# Antibody substitutions against human PPT2

The target is human lysosomal thioesterase PPT2: SYKPVIVVHGLFDSSYSFRHLLEYINETHPGTVVTVLDLFDGRESLRPLWEQVQGFREAVVPIMAKAPQGVHLICYSQGGLVCRALLSVMDDHNVDSFISLSSPQMGQYGDTDYLKWLFPTSMRSNLYRICYSPWGQEFSICNYWHDPHHDDLYLNASSFLALINGERDHPNATVWRKNFLRVGHLVLIGGPDDGVITPWQSSFFGFYDANETVLEMEEQLVYLRDSFGLKTLLARGAIVRCPMAGISHTAWHSNRTLYETCIEPWLS

The starting antibody Fv, with heavy (HC) and light (LC) chains each numbered sequentially: VH: QVQLVQSGAEVKKPGSSVKVSCKASGGTFSDYAISWVRQAPGQGLEYLGYIIPIFGTANYNEKFKGRVTITADKSTSTAYMELSSLRSEDTAVYYCARLGYDPLFGSYFDYWGQGTMVTVSS VL: DVVMTQSPLSLPVTLGQPASISCRSSQSLVWSHGNTFLNWFQQRPGQSPRRLIYKVSNRDSGVPDRFSGSGSGTDFTLKISRVEAEDVGVYYCMQGTHEPYTFGQGTKLEIK

Here is the predicted structure of the unmutated complex.
């Protein structure tokens, strides 16, 4: 039989968005228990990411306990950050495949279709004024906002991303790295036509330098220092990169070719 | 230039509700939070809460939670404050103000609307 | 809630003389990296409040040099070195460190 699959949704999302993904899993892996966690739906996805991590932790514990052979995580968009933090804080997790589906793993810095629709003027150069305040850090978007032109503010103000990346000292950093390294595979999925994740290479742990030039994962300081285990995972052959062009942000979980190519092989 | 323009004065009966508008111009609506502060006649300033328009969520002073609702309409760059179950002690000038944060300046109210007088009398 | 206490509440001053207003907070207003988010506002009769001083001692744009702020921790002072007729109004201290943000009771400055 197949390992259970746990699905974690993204910003302004709900479990219904994954109906096609559930169909694909049922067709290729019949009998697989799939749980789409129905927590922090819609506007509740704006709650602080550490609060979301705590809630999702409570939900996954019984599922993992029933599956001593292991589970898989499929984590979409903002949900990929929740899942990475979850894997860091749980010393007893049994996750085999962590599948990160177009997640802003190194942060977000973009005038996305979402932001442009809501605010007709450009926001990205000014959003740091909101996000790097104490009251701004009470909102999930700001927990992973990463302005490459105000890196000092990011490092001082981020209550989430800078901590789980090991960019700021934290007493639990060594334990978090050890826990994250328990994962069997890290499957990174994303692509240039996403339209929301900016830069799209954030889904592969790439990000902008101060000149907005994208540095790939292996050029990032957090990789070079192995702050949370990326270099170790890569050396083990545990990192799978699955880029795919032509997929918009809302289509990752409803594209059969993407599923068959990037997800299906890792659902043992 | 940043401007916050509020709706006109209102006279209300006890038990009713009032909704005050605050229209931003000069490109400030999407960059900052919009907060509300009131001032009863002969009294000091009292903070009510704020909204962050890009997130569509509001935070309230606990004293007013349950009676105050702060909303925003991003398409018109307008924030609203609604106060229900009005009492005579709610008679005050209601101001909107831009709430921002800067590492050098902290949390601050830098631009204020002209104020809206709300009078509650029977 | 952080209580901000001003004294005096009424301050009659002769033109050209100095004025001093004190403000005490019930909790420290020091935030990260030593920054203290204590502000002073002026409200002239019939007008909206205007920020004069931010972060204890920094004058806002267009505020005359005769206004100065000082203090630390829980005790703060606004001084006007030479009071002018245009300075008539109510002065408020305000803390921006702890939600909910709170204001002092106000000090009414009047010309004798």
């Amino acid at each position: 039989s197949y390992k259970p699959v746990i699905v974690v949704h993204g910003l302004f999302d709900s479990s219904y968005s994954f109906r096609h993904l559930l169909e694909y899993i049922n067709e290729t892996h019949p009998g697989t228990v799939v749980t789409v966690l129905d927590l922090f739906d819609g506007r509740e996805s704006l709650r602080p990411l550490w609060e979301q991590v705590q809630g999702f932790r409570e939900a996954v514990v019984p599922i993992m306990a029933k599956a001593p052979q292991g589970v898989h995580l499929i984590c979409y968009s903002q949900g990929g950050l929740v899942c990475r933090a979850l894997l860091s804080v749980m010393d007893d997790h049994n996750v085999d495949s962590f599948i990160s589906l177009s997640s802003p793993q190194m942060g977000q810095y973009g005038d996305t279709d979402y932001l442009k629709w809501l605010f007709p003027t450009s926001m990205r150069s000014n959003l740091y004024r909101i996000c790097y305040s104490p009251w701004g850090q009470e909102f999930s978007i700001c927990n992973y906002w990463h302005d490459p032109h105000h890196d000092d503010l990011y490092l001082n103000a981020s209550s989430f991303l800078a901590l789980i990346n090991g960019e700021r000292d934290h007493p639990n950093a060594t334990v978090w790295r050890k826990n994250f390294l328990r994962v069997g595979h890290l499957v990174l999925i994303g692509g240039p036509d996403d339209g929301v994740i900016t830069p799209w290479q954030s889904s592969f742990f790439g990000f902008y330098d101060a000149n907005e030039t994208v540095l790939e994962m292996e050029e990032q300081l957090v990789y070079l220092r192995d702050s949370f285990g990326l270099k170790t995972l890569l050396a083990r052959g545990a990192i799978v990169r699955c880029p795919m062009a032509g997929i918009s942000h809302t289509a990752w979980h409803s594209n059969r070719t993407l599923y068959e190519t990037c997800i299906e092989p890792w659902l043992s | 230039q940043v401007q916050l323009v509020q709706s006109g004065a209102e006279v209300k009966k006890p038990g009713s509700s009032v909704k005050v508008s605050c229209k931003a111009s000069g490109g400030t609506f999407s960059d900052y939070a919009i907060s509300w502060v009131r001032q009863a006649p002969g009294q000091g300033l009292e903070y009510l809460g704020y909204i962050i328009p890009i997130f569509g969520t509001a935070n309230y002073n606990e004293k007013f939670k349950g009676r105050v609702t702060i909303t925003a309409d991003k398409s018109t760059s307008t924030a609203y404050m609604e106060l229900s179950s009005l009492r005579s002690e709610d008679t005050a000038v209601y101001y909107c103000a831009r709430l921002g944060y800067d590492p050098l300046f902290g949390s601050y109210f830098d631009y204020w609307g002209q104020g809206t007088m709300v009078t509650v009398s029977s | 809630d952080v209580v901000m206490t001003q004294s005096p509440l009424s301050l009659p001053v002769t033109l050209g003389q100095p004025a001093s207003i004190s403000c005490r907070s019930s909790q420290s207003l020091v935030w990260s990296h030593g920054n203290t988010f204590l502000n002073w506002f002026q409200q002239r009769p019939g007008q909206s409040p205007r920020r004069l001083i931010y972060k204890v001692s920094n004058r806002d744009s267009g505020v005359p040099d005769r206004f100065s702020g000082s203090g630390s921790g829980t005790d703060f002072t606004l001084k006007i070195s030479r009071v002018e007729a245009e300075d008539v109004g109510v002065y408020y201290c305000m803390q921006g460190t702890h939600e909910p943000y709170t204001f002092g009771q106000g000090t009414k400055l009047e010309i004798k």

Every structure and binding outcome here is a computed prediction, untested by experiment.

## Round 1

If HC Gly56 to Glu and LC Tyr101 to Arg are made, would you expect a stronger or weaker binder?

Neither; the prediction is as poor as before. The antibody finds no reliable placement on PPT2 with or without these CDR-H2 and CDR-L3 substitutions, so there are no contacts to compare. The starting design remains the template, the best design so far, on which the next round builds.

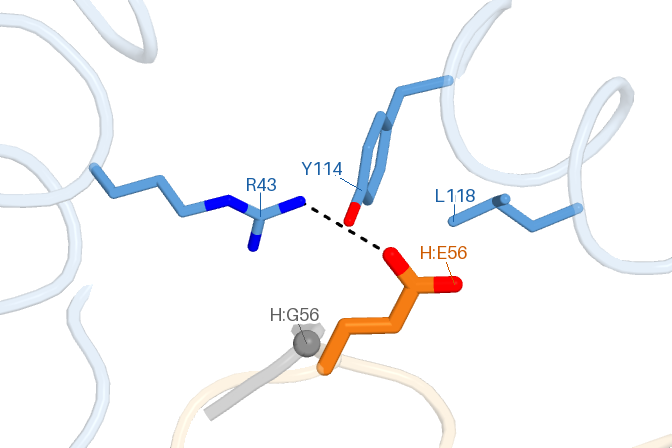
HC Gly56 to Glu near target Arg43, Tyr114 and Leu118, with the old residue gray, the new one orange and the target's residues blue. In every panel, a dashed line is a polar contact in that particular model; a bond that most other predictions lack is treated as absent in the text.

## Round 2

Is there any binding benefit from HC Leu99 to Val, HC Tyr101 to Phe, LC Ser32 to Arg and LC Tyr101 to Arg?

Yes, a large predicted benefit, and all four enter the template. The antibody now has a defined site. HC Val99 in CDR-H3 and LC Arg101 both rest against target Trp135, while HC Phe101 lies against target Arg129, Ile130, Ser133 and Trp135. In CDR-L1, LC Arg32 contacts target Asn156, Ala157 and Ser159 and hydrogen-bonds to the backbone of that alanine, despite the nearby positive charge of target Arg168.

Tryptophan's broad ring suits aliphatic, aromatic and arginine neighbors, so enclosing it plausibly anchors the complex. No single substitution can yet take the credit.

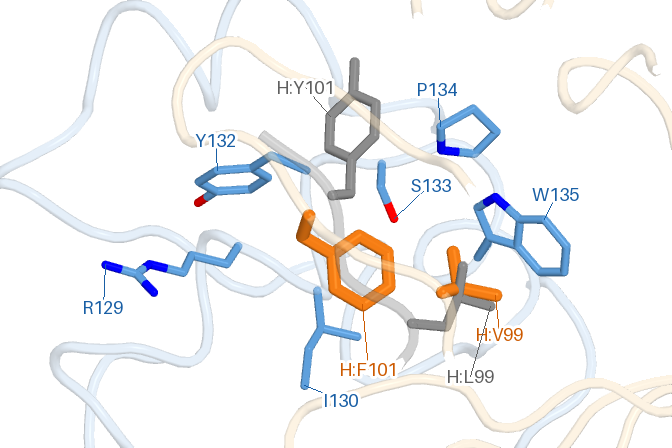
HC Tyr101 to Phe and HC Leu99 to Val, with target Arg129, Ile130, Ser133 and Trp135.

## Round 3

Is the LC Arg101 to Tyr variant predicted to be the better binder here?

No, it is predicted to be far worse, and the template keeps arginine. Reverting this one neighbor of target Trp135 leaves the antibody without a dependable binding position. Arginine therefore matters in this background, perhaps because its flexible, positively charged side chain suits the tryptophan's surroundings. Round 1 shows that it does not guarantee docking.

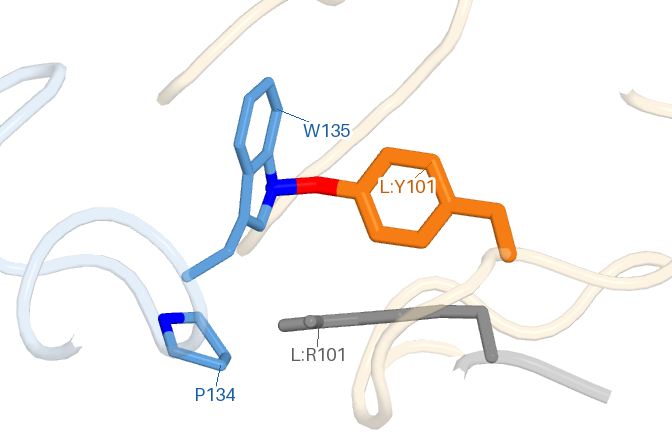
LC Arg101 to Tyr beside target Pro134 and Trp135.

## Round 4

With LC His33 to Asp and LC Arg101 to Tyr, would you expect stronger or weaker binding?

Weaker, by prediction, so the template stands. LC His33 hydrogen-bonds to target Asn156 and also touches target Arg168. Aspartate keeps only the packing against the asparagine, which LC Arg32 now loses.

LC Tyr101 does contact target Trp135 this time, so arginine is not essential for docking. The contacts do not explain why the pair suffers less than the reversion alone.

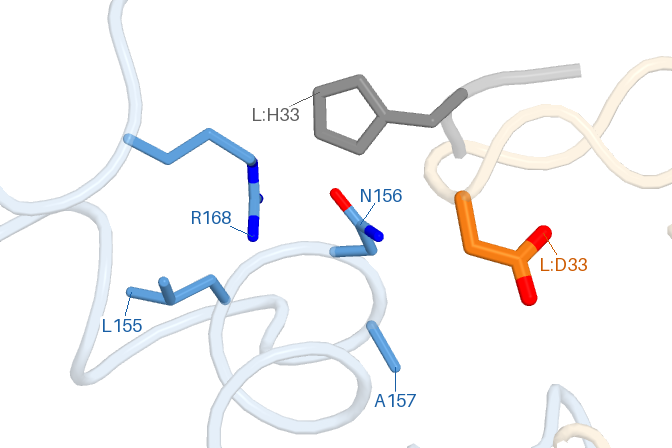
LC His33 to Asp with target Asn156, Ala157 and Arg168.

## Round 5

Does binding benefit from LC Gly96 to Ser and LC Glu99 to Trp?

Yes, a benefit is predicted, and both CDR-L3 substitutions join the template. LC Gly96 only grazes target Pro134 and Trp135, whereas serine sits against the tryptophan. LC Trp99 packs against target Glu138, replacing a glutamate that hardly reaches it. In CDR-H2, HC Tyr50 gains a hydrogen bond to target Glu138, and HC Phe55 meets target Leu127 and Ile130.

Filling a small gap and removing an acid near another acid could both help, but this round cannot separate them.

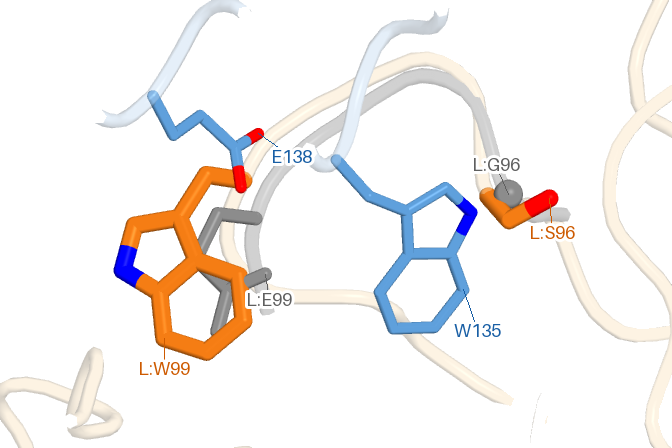
LC Gly96 to Ser and LC Glu99 to Trp with target Trp135 and Glu138.

## Round 6

Is the HC Tyr111 to Val variant predicted to bind better?

No, it is predicted to be comparable, and the template is unchanged. Neither side chain at this CDR-H3 position makes lasting contact with PPT2, which probably explains the indifference. Packing shifts elsewhere without a net gain.

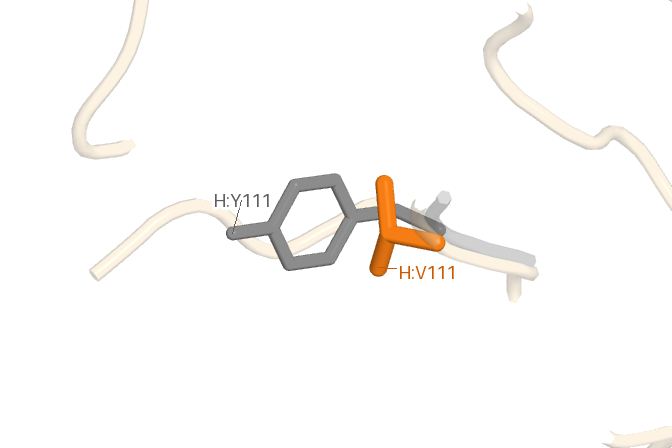
HC Tyr111 to Val, with no target residue close enough to draw.

## Round 7

If LC His33 becomes Asp and LC Phe37 becomes Tyr, is the result a stronger or weaker binder?

Neither; computed binding is comparable, so the template stays. At LC position 33, both residues simply pack against target Asn156, since histidine shows no hydrogen bond in this template. Either ring at LC position 37 covers target Pro134, suggesting that the added hydroxyl contributes little.

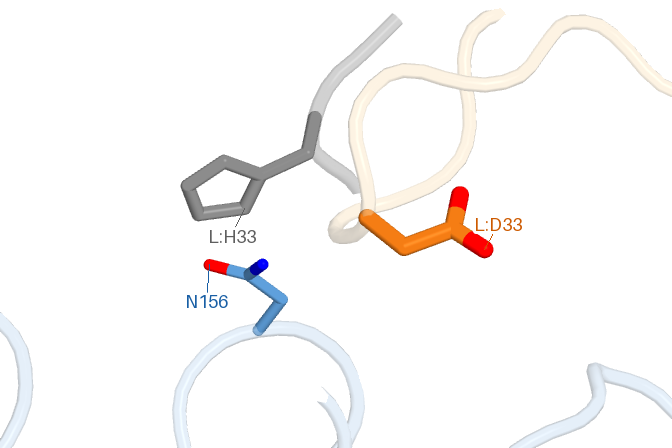
LC His33 to Asp beside target Asn156.

## Round 8

Is anything gained from HC Asp31 to Ser and HC Tyr108 to Pro?

Nothing. The pair is a severe predicted liability and is dropped. In the template, HC Asp31 of CDR-H1 just brushes target Met123 and Ile130, and HC Tyr108 has no consistent target partner, yet the variant no longer docks convincingly.

Proline restricts the backbone and could distort CDR-H3, although its effect is not isolated from the serine's.

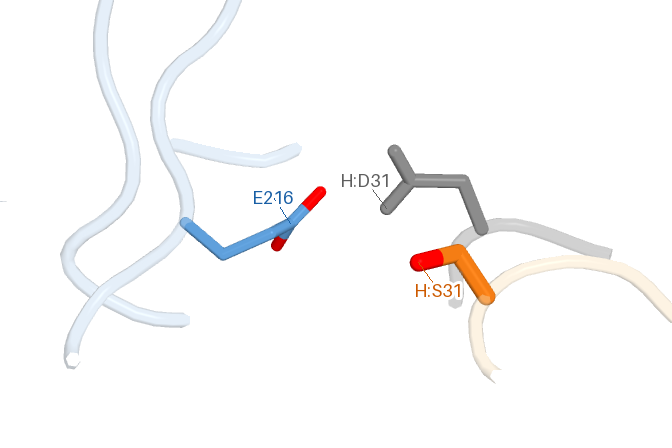
HC Asp31 to Ser near target Glu216, with the old binder laid onto the new pose.

## Round 9

Does LC Thr97 to Trp give the better predicted binder?

No, it is predicted to be worse, and threonine stays. The larger CDR-L3 side chain turns a glancing contact with target Pro134 into packing, and HC Asp102 gains a salt bridge to target Arg129. However, HC Phe101 stops packing against that arginine, HC Ile54 leaves target Phe119, and HC Asn59 loses its hydrogen bond to target Arg47.

The added bulk seems to shift the heavy chain's fit, at a cost greater than the local gain.

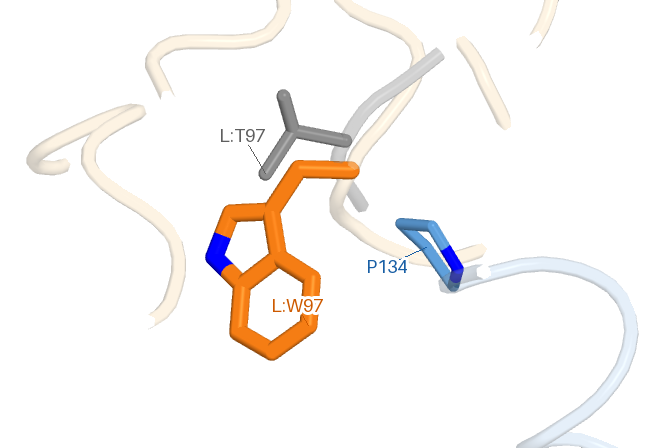
LC Thr97 to Trp beside target Pro134.

## Round 10

Would HC Thr57 to Ala together with HC Asp102 to Gly make a stronger or weaker binder?

Stronger, in the prediction, and both pass into the template. HC Ala57 keeps threonine's contact with target Phe139 but gives up target Leu46. HC Gly102, like the aspartate, only skims target Arg129.

The clearer change is at HC Phe105, which settles against target Tyr132, Leu153 and Ala157, while HC Asn59 loses a hydrogen bond to target Glu138. One or both smaller residues may let CDR-H3 reach this largely nonpolar patch.

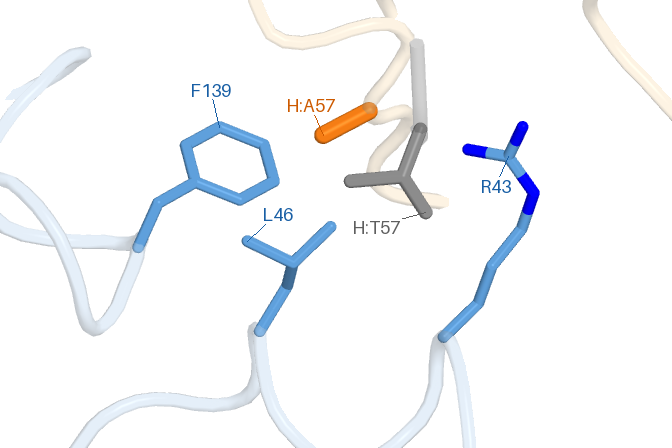
HC Thr57 to Ala with target Arg43, Leu46 and Phe139.

## Round 11

Is there a binding benefit from HC Pro103 to Glu, HC Ser107 to Tyr and LC Ser96 to Gly?

No benefit and no harm are predicted, so the template holds. HC Glu103 loosens proline's contact with target Tyr128 and Arg129, and LC Gly96 scarcely reaches target Trp135. HC Tyr107 spreads across target Ser133, Pro134 and Trp135, with a backbone hydrogen bond to the tryptophan replacing the bond made by serine.

HC Phe105 also loses its patch. The tyrosine's wider coverage may offset these losses.

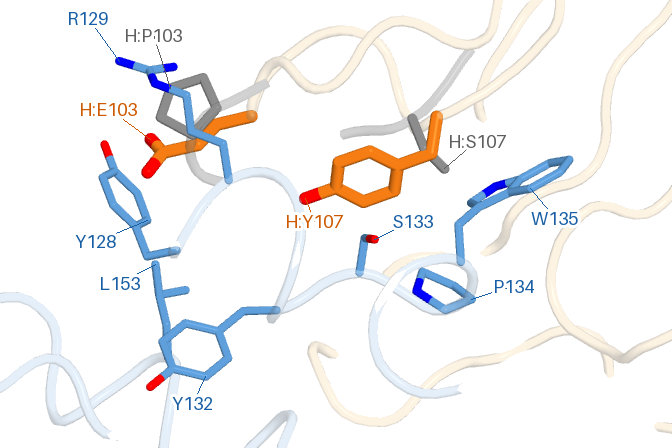
HC Ser107 to Tyr and HC Pro103 to Glu with target Tyr128, Arg129, Ser133, Pro134 and Trp135.

## Round 12

Is a variant with HC Ser107 to Tyr and LC Asn58 to Asp predicted to be the better binder?

No, it is predicted to be worse, and neither is kept. HC Tyr107 covers the same residues as in round 11, but now makes no hydrogen bond to target Trp135. Bonds from HC Gly56 to target Arg43 and from HC Asn59 to target Arg47 also disappear, though others form.

LC position 58, in CDR-L2, has no stable target contact either way. The missing bond to the tryptophan is a plausible cause, but an indirect effect of the aspartate remains possible.

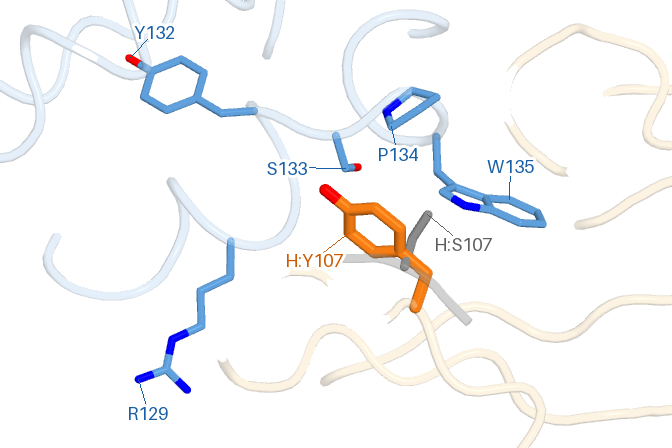
HC Ser107 to Tyr with target Ser133, Pro134 and Trp135.

## Round 13

If HC Gly102 to Asp and LC His33 to Asp are made, would you expect binding to strengthen or weaken?

Neither; modelled binding is about the same, and the template is retained. HC Asp102 forms a salt bridge with target Arg129, but LC Asp33 lacks histidine's hydrogen bond to target Asn156, and HC Phe105 leaves target Tyr132 and Leu153. The gains and losses appear to cancel.

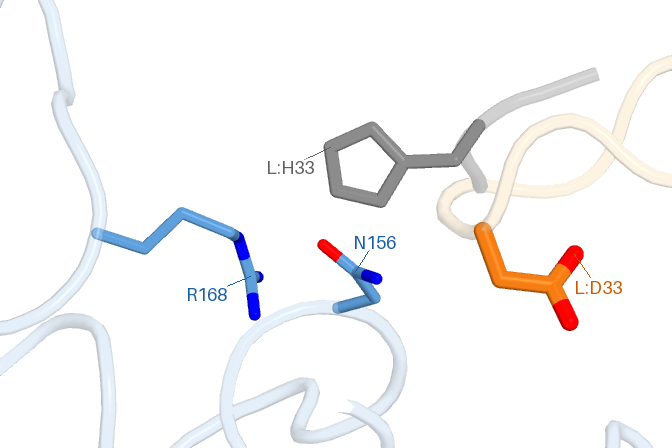
LC His33 to Asp with target Asn156 and Arg168.

## Round 14

Does any benefit come from HC Ile52 to Ser, LC Ser96 to Leu and LC Trp99 to Arg?

None. They are a large predicted liability and are discarded. HC Ser52 keeps target Phe139 but loses isoleucine's hydrophobic contact with target Ile130. LC Leu96 still meets target Trp135, but framework HC Tyr47 no longer does, possibly through crowding.

LC Trp99 only lightly touches target Glu138 in this template. Arginine forms salt bridges with target Glu51 and Glu138, yet also approaches the positive target Arg47. Any of the substitutions could be responsible for the decline.

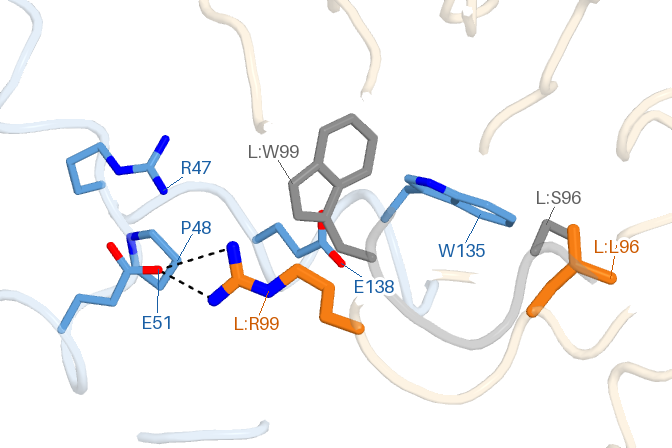
LC Trp99 to Arg and LC Ser96 to Leu with target Arg47, Glu51, Trp135 and Glu138.

## Round 15

Is the variant carrying HC Gly56 to Glu and LC Phe37 to Tyr predicted to bind better?

No, it is predicted to be comparable, and the template remains. HC Glu56 preserves the backbone hydrogen bond to target Arg43 and adds a salt bridge to it, a hydrogen bond to target Tyr114 and packing against target Leu118. LC Tyr37 again covers target Pro134.

Meanwhile HC Pro103 loses target Tyr128, and HC Phe105 loses target Tyr132 and Leu153. Gains in CDR-H2 seem to be paid for in CDR-H3.

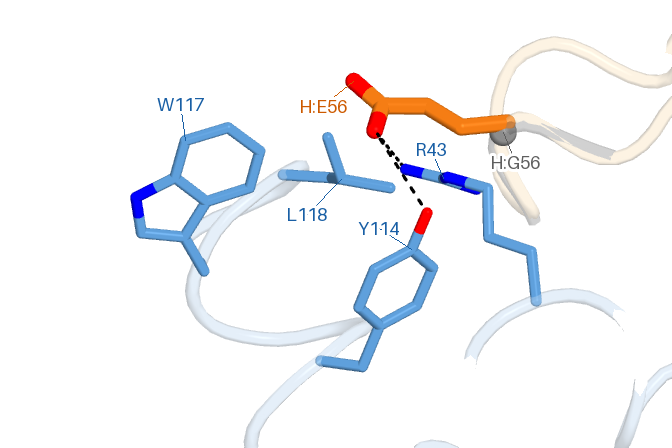
HC Gly56 to Glu with target Arg43, Tyr114, Trp117 and Leu118.

## What PPT2 wants from a binder

The best design is the round 10 template, which combines the substitutions of rounds 2, 5 and 10. It has a confidently modelled interface and is predicted to bind far better than the start.

Its sequence is: VH: QVQLVQSGAEVKKPGSSVKVSCKASGGTFSDYAISWVRQAPGQGLEYLGYIIPIFGAANYNEKFKGRVTITADKSTSTAYMELSSLRSEDTAVYYCARVGFGPLFGSYFDYWGQGTMVTVSS VL: DVVMTQSPLSLPVTLGQPASISCRSSQSLVWRHGNTFLNWFQQRPGQSPRRLIYKVSNRDSGVPDRFSGSGSGTDFTLKISRVEAEDVGVYYCMQSTHWPRTFGQGTKLEIK

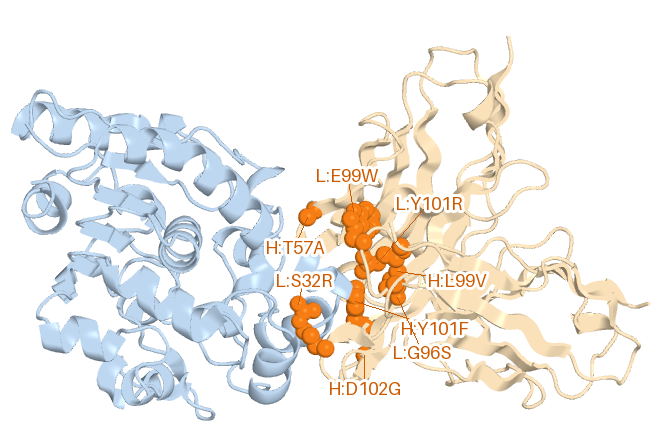
The whole final complex, with PPT2 pale blue, the antibody pale orange and side chains that differ from the start as orange spheres.

The predictions favor enclosing target Trp135 with aromatic rings (HC Tyr47, Tyr50, Phe101 and Phe109) and compact side chains (HC Val99, HC Ser107 and LC Ser96). LC Arg101 has the clearest individual support, and in the final model it both touches the tryptophan and forms a salt bridge with target Glu138.

Around this center, they favor hydrophobic HC Ile52 and Phe55 against target Ile130 and Phe139, an aromatic ring at LC position 37 against target Pro134, and hydrogen bonds from LC Arg32 and His33 to target Ala157 and Asn156, respectively. LC Ser96 and Trp99 are favored as a pair. So are small residues at HC positions 57 and 102, which accompany the seating of HC Phe105 against target Tyr132, Leu153 and Ala157.

The predictions disfavor tyrosine at LC position 101 and tryptophan at LC position 97. Combinations that put proline at HC position 108, lose the hydrogen bond from HC position 107, or shrink HC Ile52 while introducing LC Leu96 and Arg99 also fare poorly. New salt bridges at the edge bring no predicted gain here when established packing is lost along with them.